The binder covers a patch of β-strands and adjoining loops on a peptidase A2 domain-containing protein from Leptolyngbyaceae, a surface that mixes nonpolar side chains with polar and charged ones. The binder is a nanobody of 122 residues. All structures and binding outcomes here are computational predictions, and none has been measured.

Target sequence: MSSKSIYRLQRYGTLFILRAVVMGETEDSRVLRLLVDTGSSFTVLSATILREIGCQADLSTRKISIMAAGGMIQAPTLQVPSFHCLGQQVENFRAIALDLPFNPLVNGLLGVDFLDRCGAVIDIKKSEIRVQPE

Starting nanobody: QVQLVESGGGSVQPGESLRLSCQASGRIFTFNGMAWYRQAPGKQRELVARIFLAGSTKYGDSAWGRFTISRDNTRNTVYLQMTSLNVEDTAVYYCNGFIINDPDNLTITRYWGRGTQVTVSS

Predicted starting complex, target first:
């Protein structure tokens, strides 16, 4: 049970970045830098990093339509065994597996699906995010 | 310091069962995950089973259907119930635990036990 409710965001120009941990199927784990993105309904994690930890798409992988810069695309969703972010560990977390062109600053996006889960309040002026503990 | 101590190993005949236990001691956080690995002579260490804090599990190929992992989060203890043992299960079994330390969201600490021998022979 976590008592921490306020997390500092790294500010890079107008972008807010935080870190998360993902554990994959090969027992490897990675620390990811994620852009806090209220414009994304779904959390997006680097497909390359997910592959390196044993999480990759195959023919049976569920895909969804998302809006990208060039129009709608189909992107795979993958379950990762564990995703830890903002004091919460989520088992069997489903995320979009996609590499984004603004690498190397970030390895994905933290979307509204996760932000809503933790009751997030983003304080732009303080570069902080407040969550409900647990 | 945190120490993991395995117990329950020993010698058995093919077809028999064993239950391994691993107890954490020292200054303890609740582990984000705990696991059993094994290493037979001349082979690479392999995952036997893993269990996360909320109870989700993964089993290695050799354990599928025969072994069951469980944990008692209040005592930081993980168990491995092994059934239908065969000679290929002879190995040293190691307990593993990990903690995601989160004052700044980014350190992962892994702990290993010293291992317990399981020998299956007729």
């Amino acid at each position: 049970m976590s008592s921490k409710s306020i997390y500092r965001l790294q500010r890079y120009g107008t972008l807010f970045i935080l870190r998360a941990v993902v554990m994959g199927e090969t027992e490897d784990s990675r620390v990811l830098r994620l852009l806090v993105d209220t414009g994304s309904s779904f959390t997006v994690l680097s497909a390359t990093i997910l592959r390196e930890i044993g999480c990759q798409a195959d023919l049976s992988t569920r895909k969804i339509s998302i809006m990208a810069a060039g129009g709608m695309i189909q992107a795979p969703t993958l379950q990762v065994p564990s995703f830890h972010c903002l004091g919460q560990q989520v088992e069997n977390f489903r995320a979009i597996a996609l590499d984004l062109p603004f690498n190397p600053l970030v390895n994905g996006l933290l979307g509204v699906d996760f932000l809503d889960r933790c009751g997030a309040v983003i304080d732009i002026k303080k570069s902080e995010i407040r969550v409900q503990p647990e | 310091q945190v120490q993991l101590v395995e117990s329950g190993g020993g010698s058995v005949q093919p077809g028999e069962s064993l239950r391994l236990s691993c107890q954490a001691s020292g200054r303890i956080f609740t582990f984000n995950g705990m696991a059993w690995y094994r290493q037979a002579p001349g082979k690479q260490r392999e995952l036997v089973a893993r269990i996360f804090l909320a109870g989700s599990t993964k089993y290695g190929d050799s354990a599928w259907g025969r072994f069951t992992i469980s944990r008692d989060n209040t005592r930081n203890t993980v168990y491995l119930q092994m059934t239908s043992l065969n000679v290929e299960d002879t190995a040293v079994y190691y307990c593993n635990g990990f903690i995601i330390n989160d004052p700044d969201n980014l350190t992962i600490t892994r702990y290993w036990g010293r291992g317990t021998q399981v020998t299956v022979s007729s």

Numbering runs sequentially along each chain, without an antibody scheme. In the starting model, the nanobody's CDR2 loop gathers around target Glu91, CDR3 lies over target Val21, Met23 and His84, and CDR1 reaches target Gln89. Each trial makes one mutation in the parent sequence, meaning the best design so far.

The first trial changes binder arginine 110 to tyrosine, and the variant is predicted to bind far worse than the parent sequence. In CDR3, Arg110 hydrogen bonds to the backbone of target Glu27, which a rigid ring may be unable to reach. The variant cannot be placed reliably on the target, so that reason is an inference. Arginine stays.

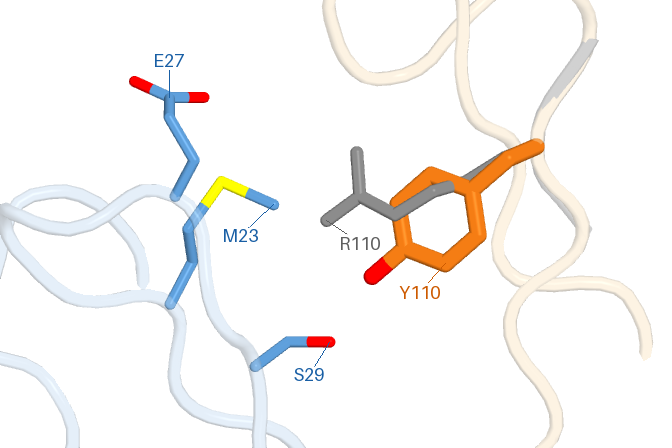
Arginine 110 to tyrosine, overlaid on the parent pose, with the old side chain gray, the new one orange and target Met23, Glu27 and Ser29 blue. Here and below, any dashes link polar atoms that lie close in one sampled model; the description keeps to bonds found in a majority of the models.

With binder lysine 58 changed to valine, predicted binding parallels that of the parent sequence. This CDR2 position trades a salt bridge with target Glu25 for packing against Glu25 and Pro81. Elsewhere, binder Asn32 stops packing against target Gln89, and binder Tyr37 loses its hydrogen bond to target Glu27. Gains and losses may cancel, and lysine is kept.

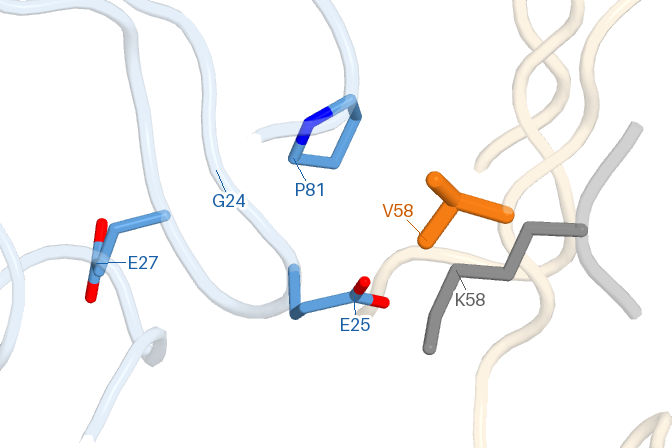
Lysine 58 to valine, with target Gly24, Glu25, Glu27 and Pro81.

Changing binder isoleucine 100 to asparagine gives a variant whose computed binding is judged far worse. Ile100, in CDR3, rests against target Val21 and His84, whereas the variant finds no dependable binding position. A polar amide probably makes a poor partner for the valine's methyl groups, and the mutation is dropped.

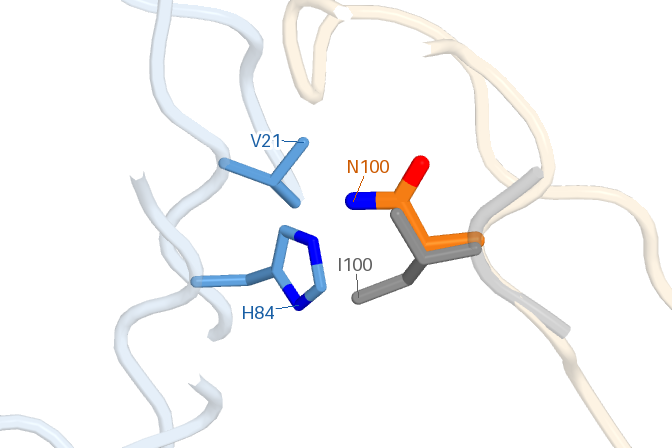
Isoleucine 100 to asparagine, overlaid on the parent pose, with target Val21 and His84.

For binder phenylalanine 98 to tyrosine, modelled binding strength is higher than for the parent sequence. The CDR3 ring still lies against target Met23, and now also touches target His84 and hydrogen bonds to it. The hydroxyl appears to add a polar contact without sacrificing the nonpolar one. Tyr98 is carried forward.

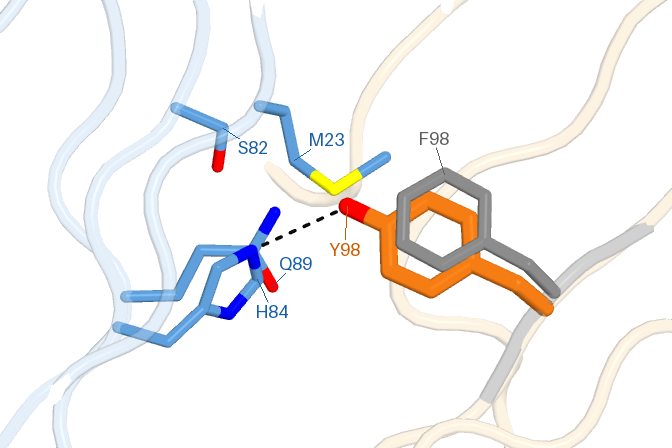
Phenylalanine 98 to tyrosine, with target Met23, Ser82, His84 and Gln89.

The next trial takes binder isoleucine 108 to methionine, and the variant is expected to bind much worse. Ile108 sits in CDR3 against target Val21, but with methionine the model of the complex becomes uncertain. Both residues are nonpolar, which suggests that the compact, branched shape matters. Isoleucine remains.

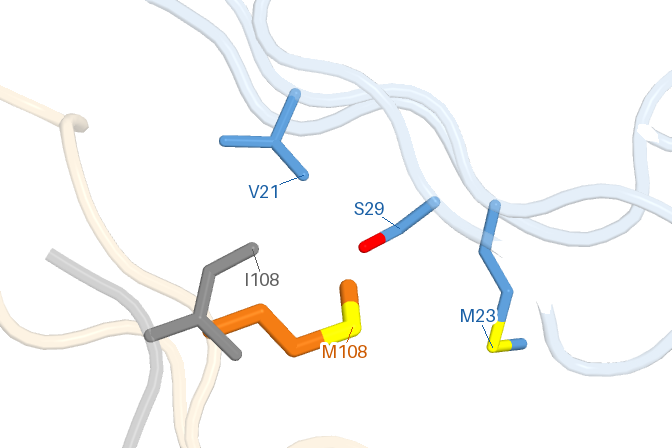
Isoleucine 108 to methionine, with target Val21, Met23 and Ser29.

With binder asparagine 105 changed to glutamate, predicted binding falls far short of the parent sequence. Either side chain at this CDR3 position only grazes target Arg19, so the contacts do not explain the loss. The mutation is not kept.

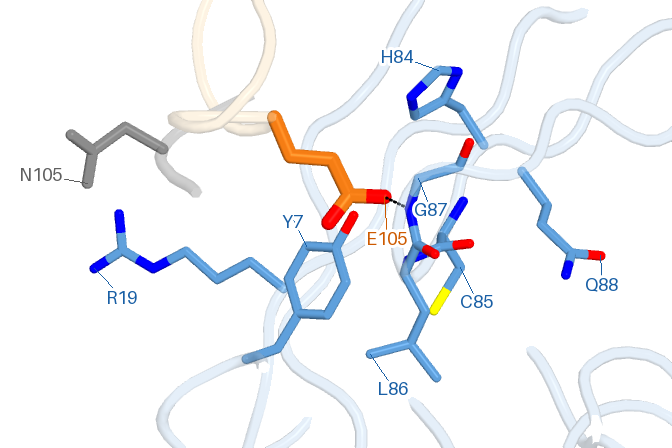
Asparagine 105 to glutamate, with the earlier binder overlaid on the new pose near target Tyr7, Arg19 and His84 through Gln88.

Binder phenylalanine 52 to histidine is judged far worse in computed binding. From CDR2, Phe52 nestles among target Met23, Pro81, Ser82 and Glu91, while the variant has no trustworthy placement. The smaller, more polar imidazole probably covers this surface less well, and phenylalanine stays.

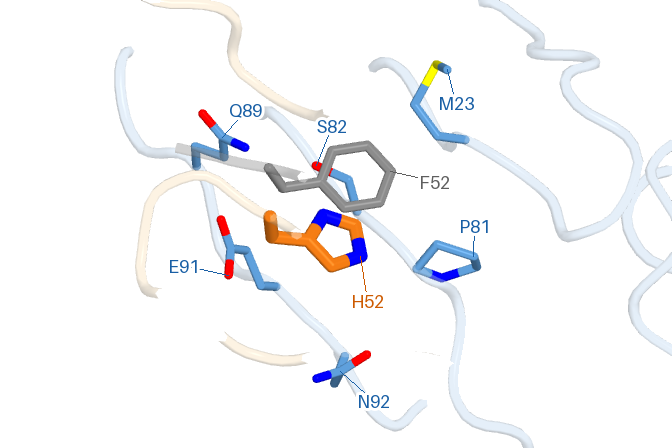
Phenylalanine 52 to histidine, with target Met23, Pro81, Ser82, Gln89, Glu91 and Asn92.

For binder alanine 54 to tyrosine, predicted binding strength is higher than for the parent sequence. This CDR2 residue keeps its backbone hydrogen bond to target Glu91, and the new ring lies against target Gln89 and Glu91. The carbon stems of these polar side chains plausibly offer more surface than alanine can cover.

Other contacts shift too and may contribute. Binder Arg50 gives up its packing and salt bridge with target Glu27 and hydrogen bonds to the backbone of target Thr26, while binder Arg110 gains a hydrogen bond to target Ser29. Tyr54 joins Tyr98 in the parent sequence.

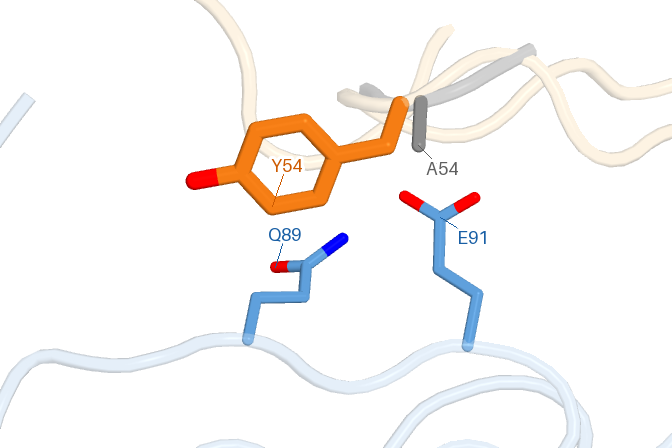
Alanine 54 to tyrosine, with target Gln89 and Glu91.

Mutating binder leucine 106 to isoleucine yields a variant expected to bind about equally well. Both isomers reach from CDR3 across target Arg19, Ala20 and Val21, so the position of the branch seems to matter little here. Leucine is retained.

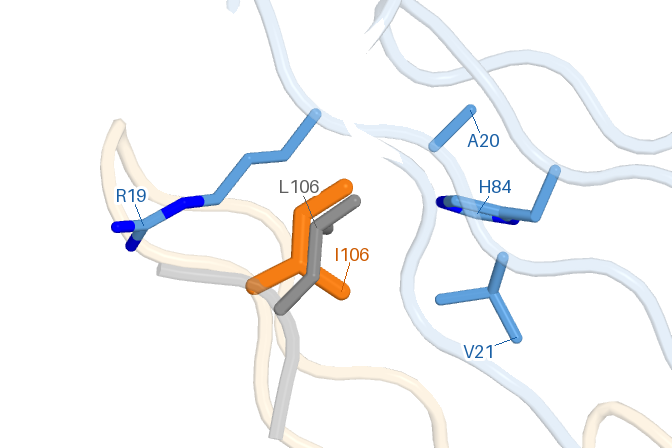
Leucine 106 to isoleucine, with target Arg19, Ala20, Val21 and His84.

With binder proline 103 changed to valine, modelled binding matches that of the parent sequence. Pro103 has no consistent target contact at this stage, whereas Val103 and its CDR3 neighbor Asp102 both make backbone hydrogen bonds to target Lys4. The loss of proline's rigidity may offset those bonds, and proline stays.

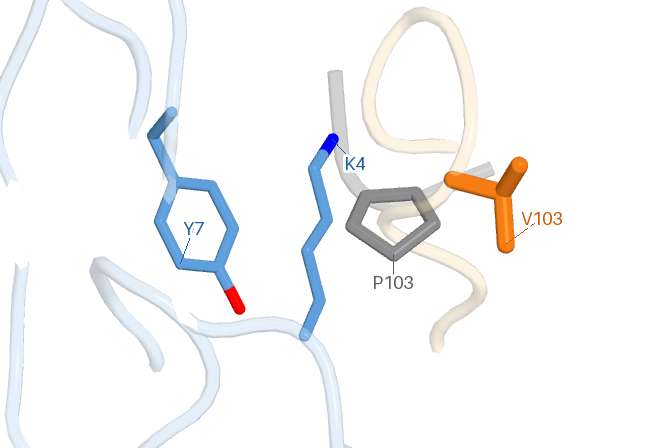
Proline 103 to valine, with target Lys4 and Tyr7.

Binder asparagine 105 to glutamate returns, now alongside Tyr54, and its computed binding is judged equivalent. Where asparagine only brushes target Arg19, glutamate forms a salt bridge. Binder Asn32 and Leu53 gain packing against target His84 and Gln89 respectively, and binder Tyr98 recovers its hydrogen bond to His84, which the current parent model lacks. The mutation is not adopted, but the contrast with its earlier trial suggests that its effect depends on the rest of the design.

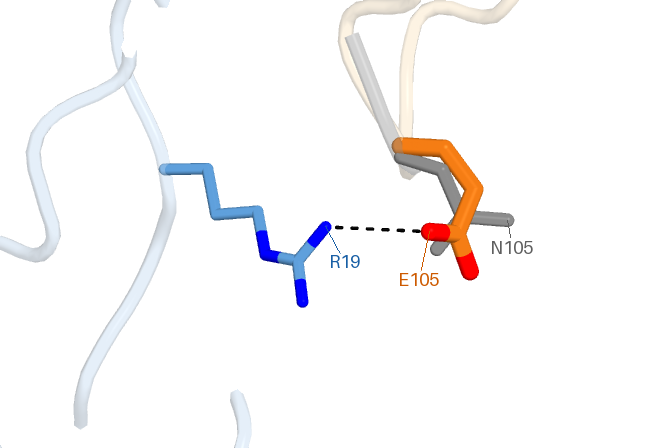
Asparagine 105 to glutamate, with target Arg19.

For binder asparagine 105 to tryptophan, predicted binding strength is level with the parent sequence. The indole turns a glancing contact with target Arg19 into packing, and binder Asn32, Leu53 and Tyr98 gain the same contacts as in the preceding trial. Extra contacts again bring no clear benefit, so asparagine remains.

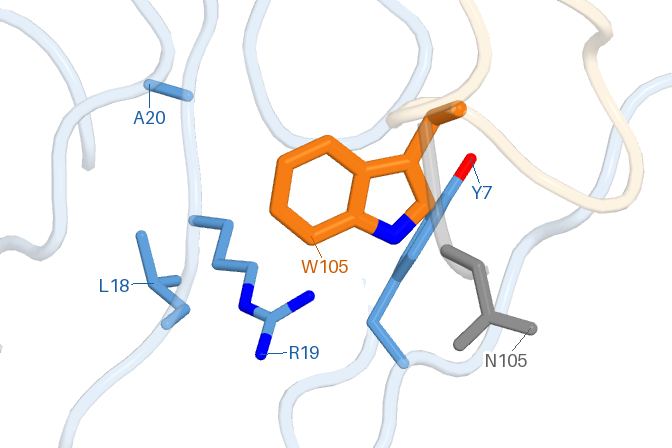
Asparagine 105 to tryptophan, with the earlier binder overlaid on the new pose near target Tyr7, Leu18, Arg19 and Ala20.

Changing binder tyrosine 54 to aspartate gives a variant predicted to bind far worse. The ring that covers target Gln89 and Glu91 is gone, and no reliable complex emerges. A carboxylate here would probably repel Glu91, on which the hydrogen bonds of CDR2 converge. Tyrosine is kept.

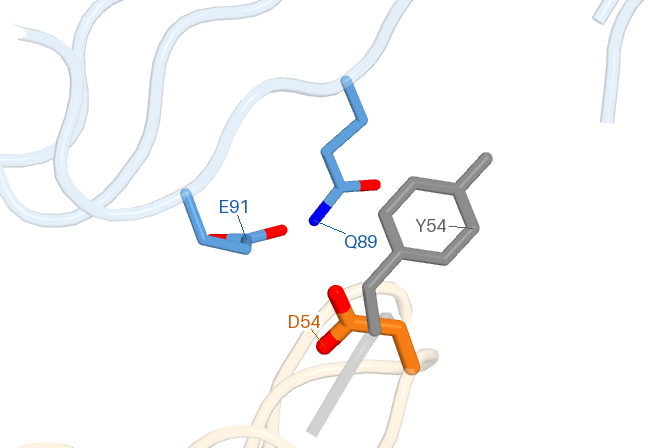
Tyrosine 54 to aspartate, with target Gln89 and Glu91.

With binder asparagine 32 changed to glutamate, modelled binding greatly underperforms the parent sequence. This CDR1 residue keeps its backbone hydrogen bond to target Gln89 but loses the one from its side chain. An amide can donate a hydrogen bond and a carboxylate cannot, which may explain the loss, as may the added length and charge. Asparagine stays.

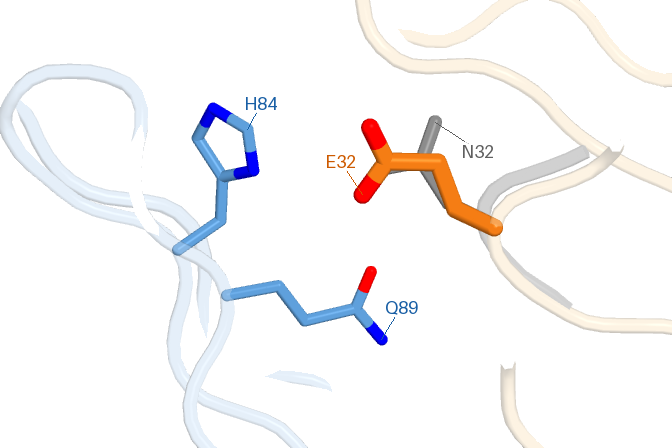
Asparagine 32 to glutamate, with target His84 and Gln89.

Binder phenylalanine 52 to histidine is tried again with Tyr54 present, and its predicted binding is judged worse. Histidine still touches target Ser82 and Glu91 but loses Met23 and Pro81, the nonpolar partners of phenylalanine. Binder Arg50 also loses its bond to the target Thr26 backbone, and binder Lys58 its packing against Pro81. This supports a need for nonpolar coverage, and Phe52 is retained.

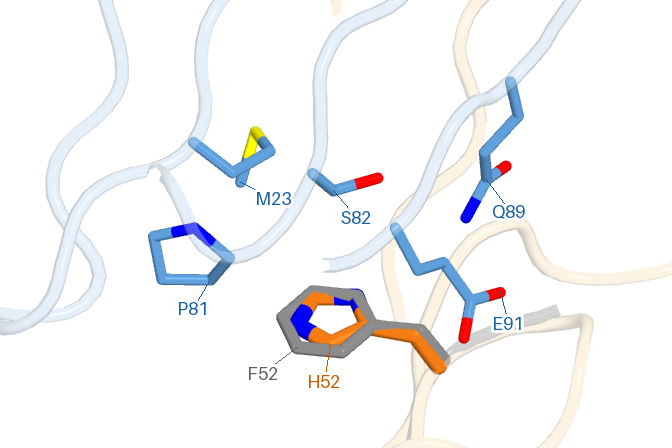
Phenylalanine 52 to histidine, with target Met23, Pro81, Ser82, Gln89 and Glu91.

For binder tyrosine 54 to glutamate, computed binding strength is far lower than for the parent sequence. The mutation removes the ring lying along target Gln89 and Glu91, and the variant's position on the target is unresolved. As with aspartate, repulsion from Glu91 is a likely cause, since small, neutral alanine is tolerated here. Tyrosine remains.

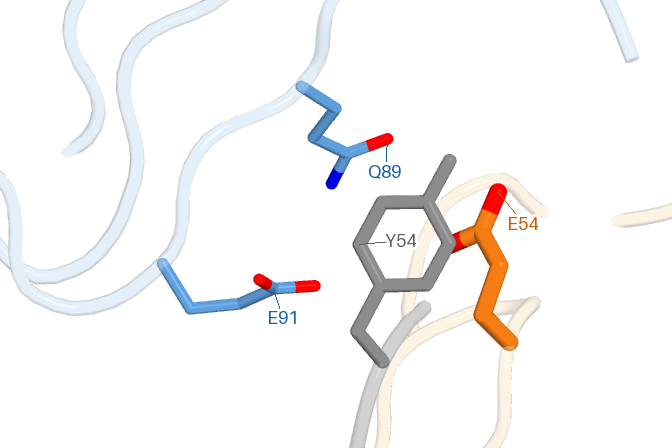
Tyrosine 54 to glutamate, with target Gln89 and Glu91.

Mutating binder aspartate 104 to tyrosine produces a variant expected to bind about equally well. This CDR3 residue exchanges a salt bridge with target Lys4 for packing against target Arg8, and binder Leu53 gains contact with target Gln89. The exchange appears even, and aspartate is kept.

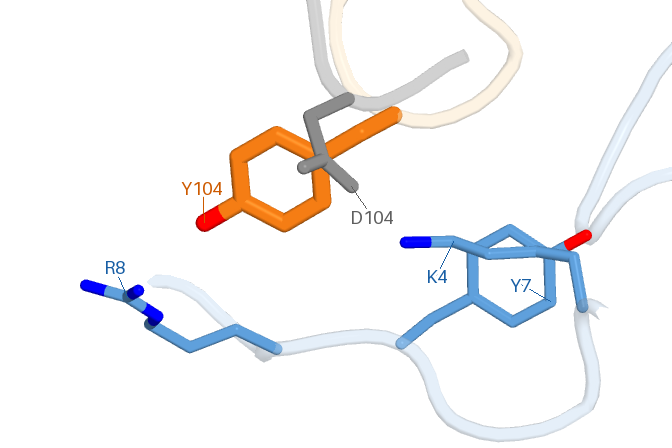
Aspartate 104 to tyrosine, with target Lys4, Tyr7 and Arg8.

With binder phenylalanine 52 changed to asparagine, predicted binding trails the parent sequence by a wide margin. The variant yields no convincing arrangement with the target. A short amide presumably cannot span target Met23, Pro81, Ser82 and Glu91 as the phenyl ring does, in keeping with the histidine trials. The mutation is dropped.

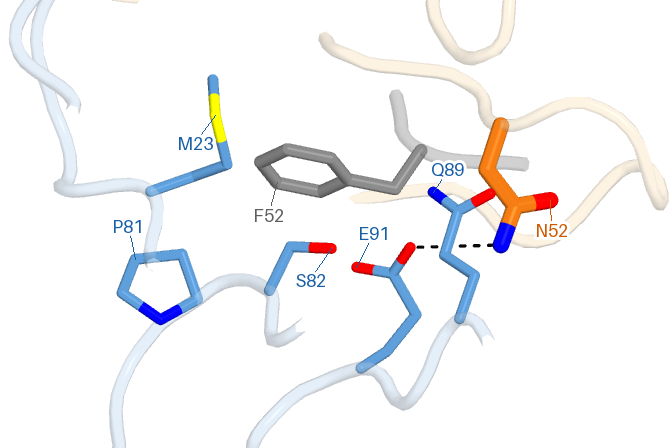
Phenylalanine 52 to asparagine, with target Met23, Pro81, Ser82, Gln89 and Glu91.

The best design overall carries phenylalanine 98 to tyrosine and alanine 54 to tyrosine. It is predicted to bind far better than the starting nanobody, although confidence in its modelled interface is only moderate.

Final nanobody: QVQLVESGGGSVQPGESLRLSCQASGRIFTFNGMAWYRQAPGKQRELVARIFLYGSTKYGDSAWGRFTISRDNTRNTVYLQMTSLNVEDTAVYYCNGYIINDPDNLTITRYWGRGTQVTVSS

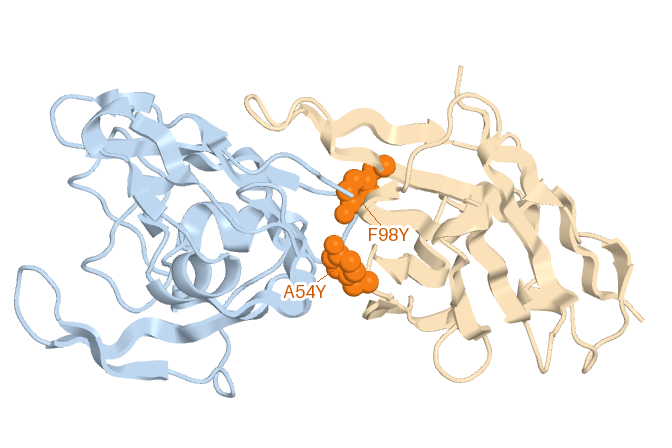
The final complex, with the target pale blue, the binder pale orange and the mutated side chains Tyr54 and Tyr98 as orange spheres.

The predictions favor a binder that lays aromatic rings across this target's strands: phenylalanine at 52 against target Met23 and Pro81, tyrosine at 54 along target Gln89 and Glu91, and tyrosine at 98 against target Met23. The hydrogen bond from Tyr98 to target His84 comes and goes, and the final model lacks it. Over target Val21, the predictions favor branched nonpolar side chains, with isoleucine at binder positions 100 and 108 and either leucine or isoleucine at 106. Around this packing, they favor keeping binder Asn32 and Arg110 as hydrogen bond partners, while the backbone of binder residues 53 to 56 holds target Glu91.

Binder positions 58, 103 and 104 each accept the substitution tried without clear gain, as does 105 once Tyr54 is present. The changes to avoid in the binder, by these predictions, are acidic residues at 54, glutamate at 32, smaller polar residues at 52, asparagine at 100, methionine at 108 and tyrosine at 110.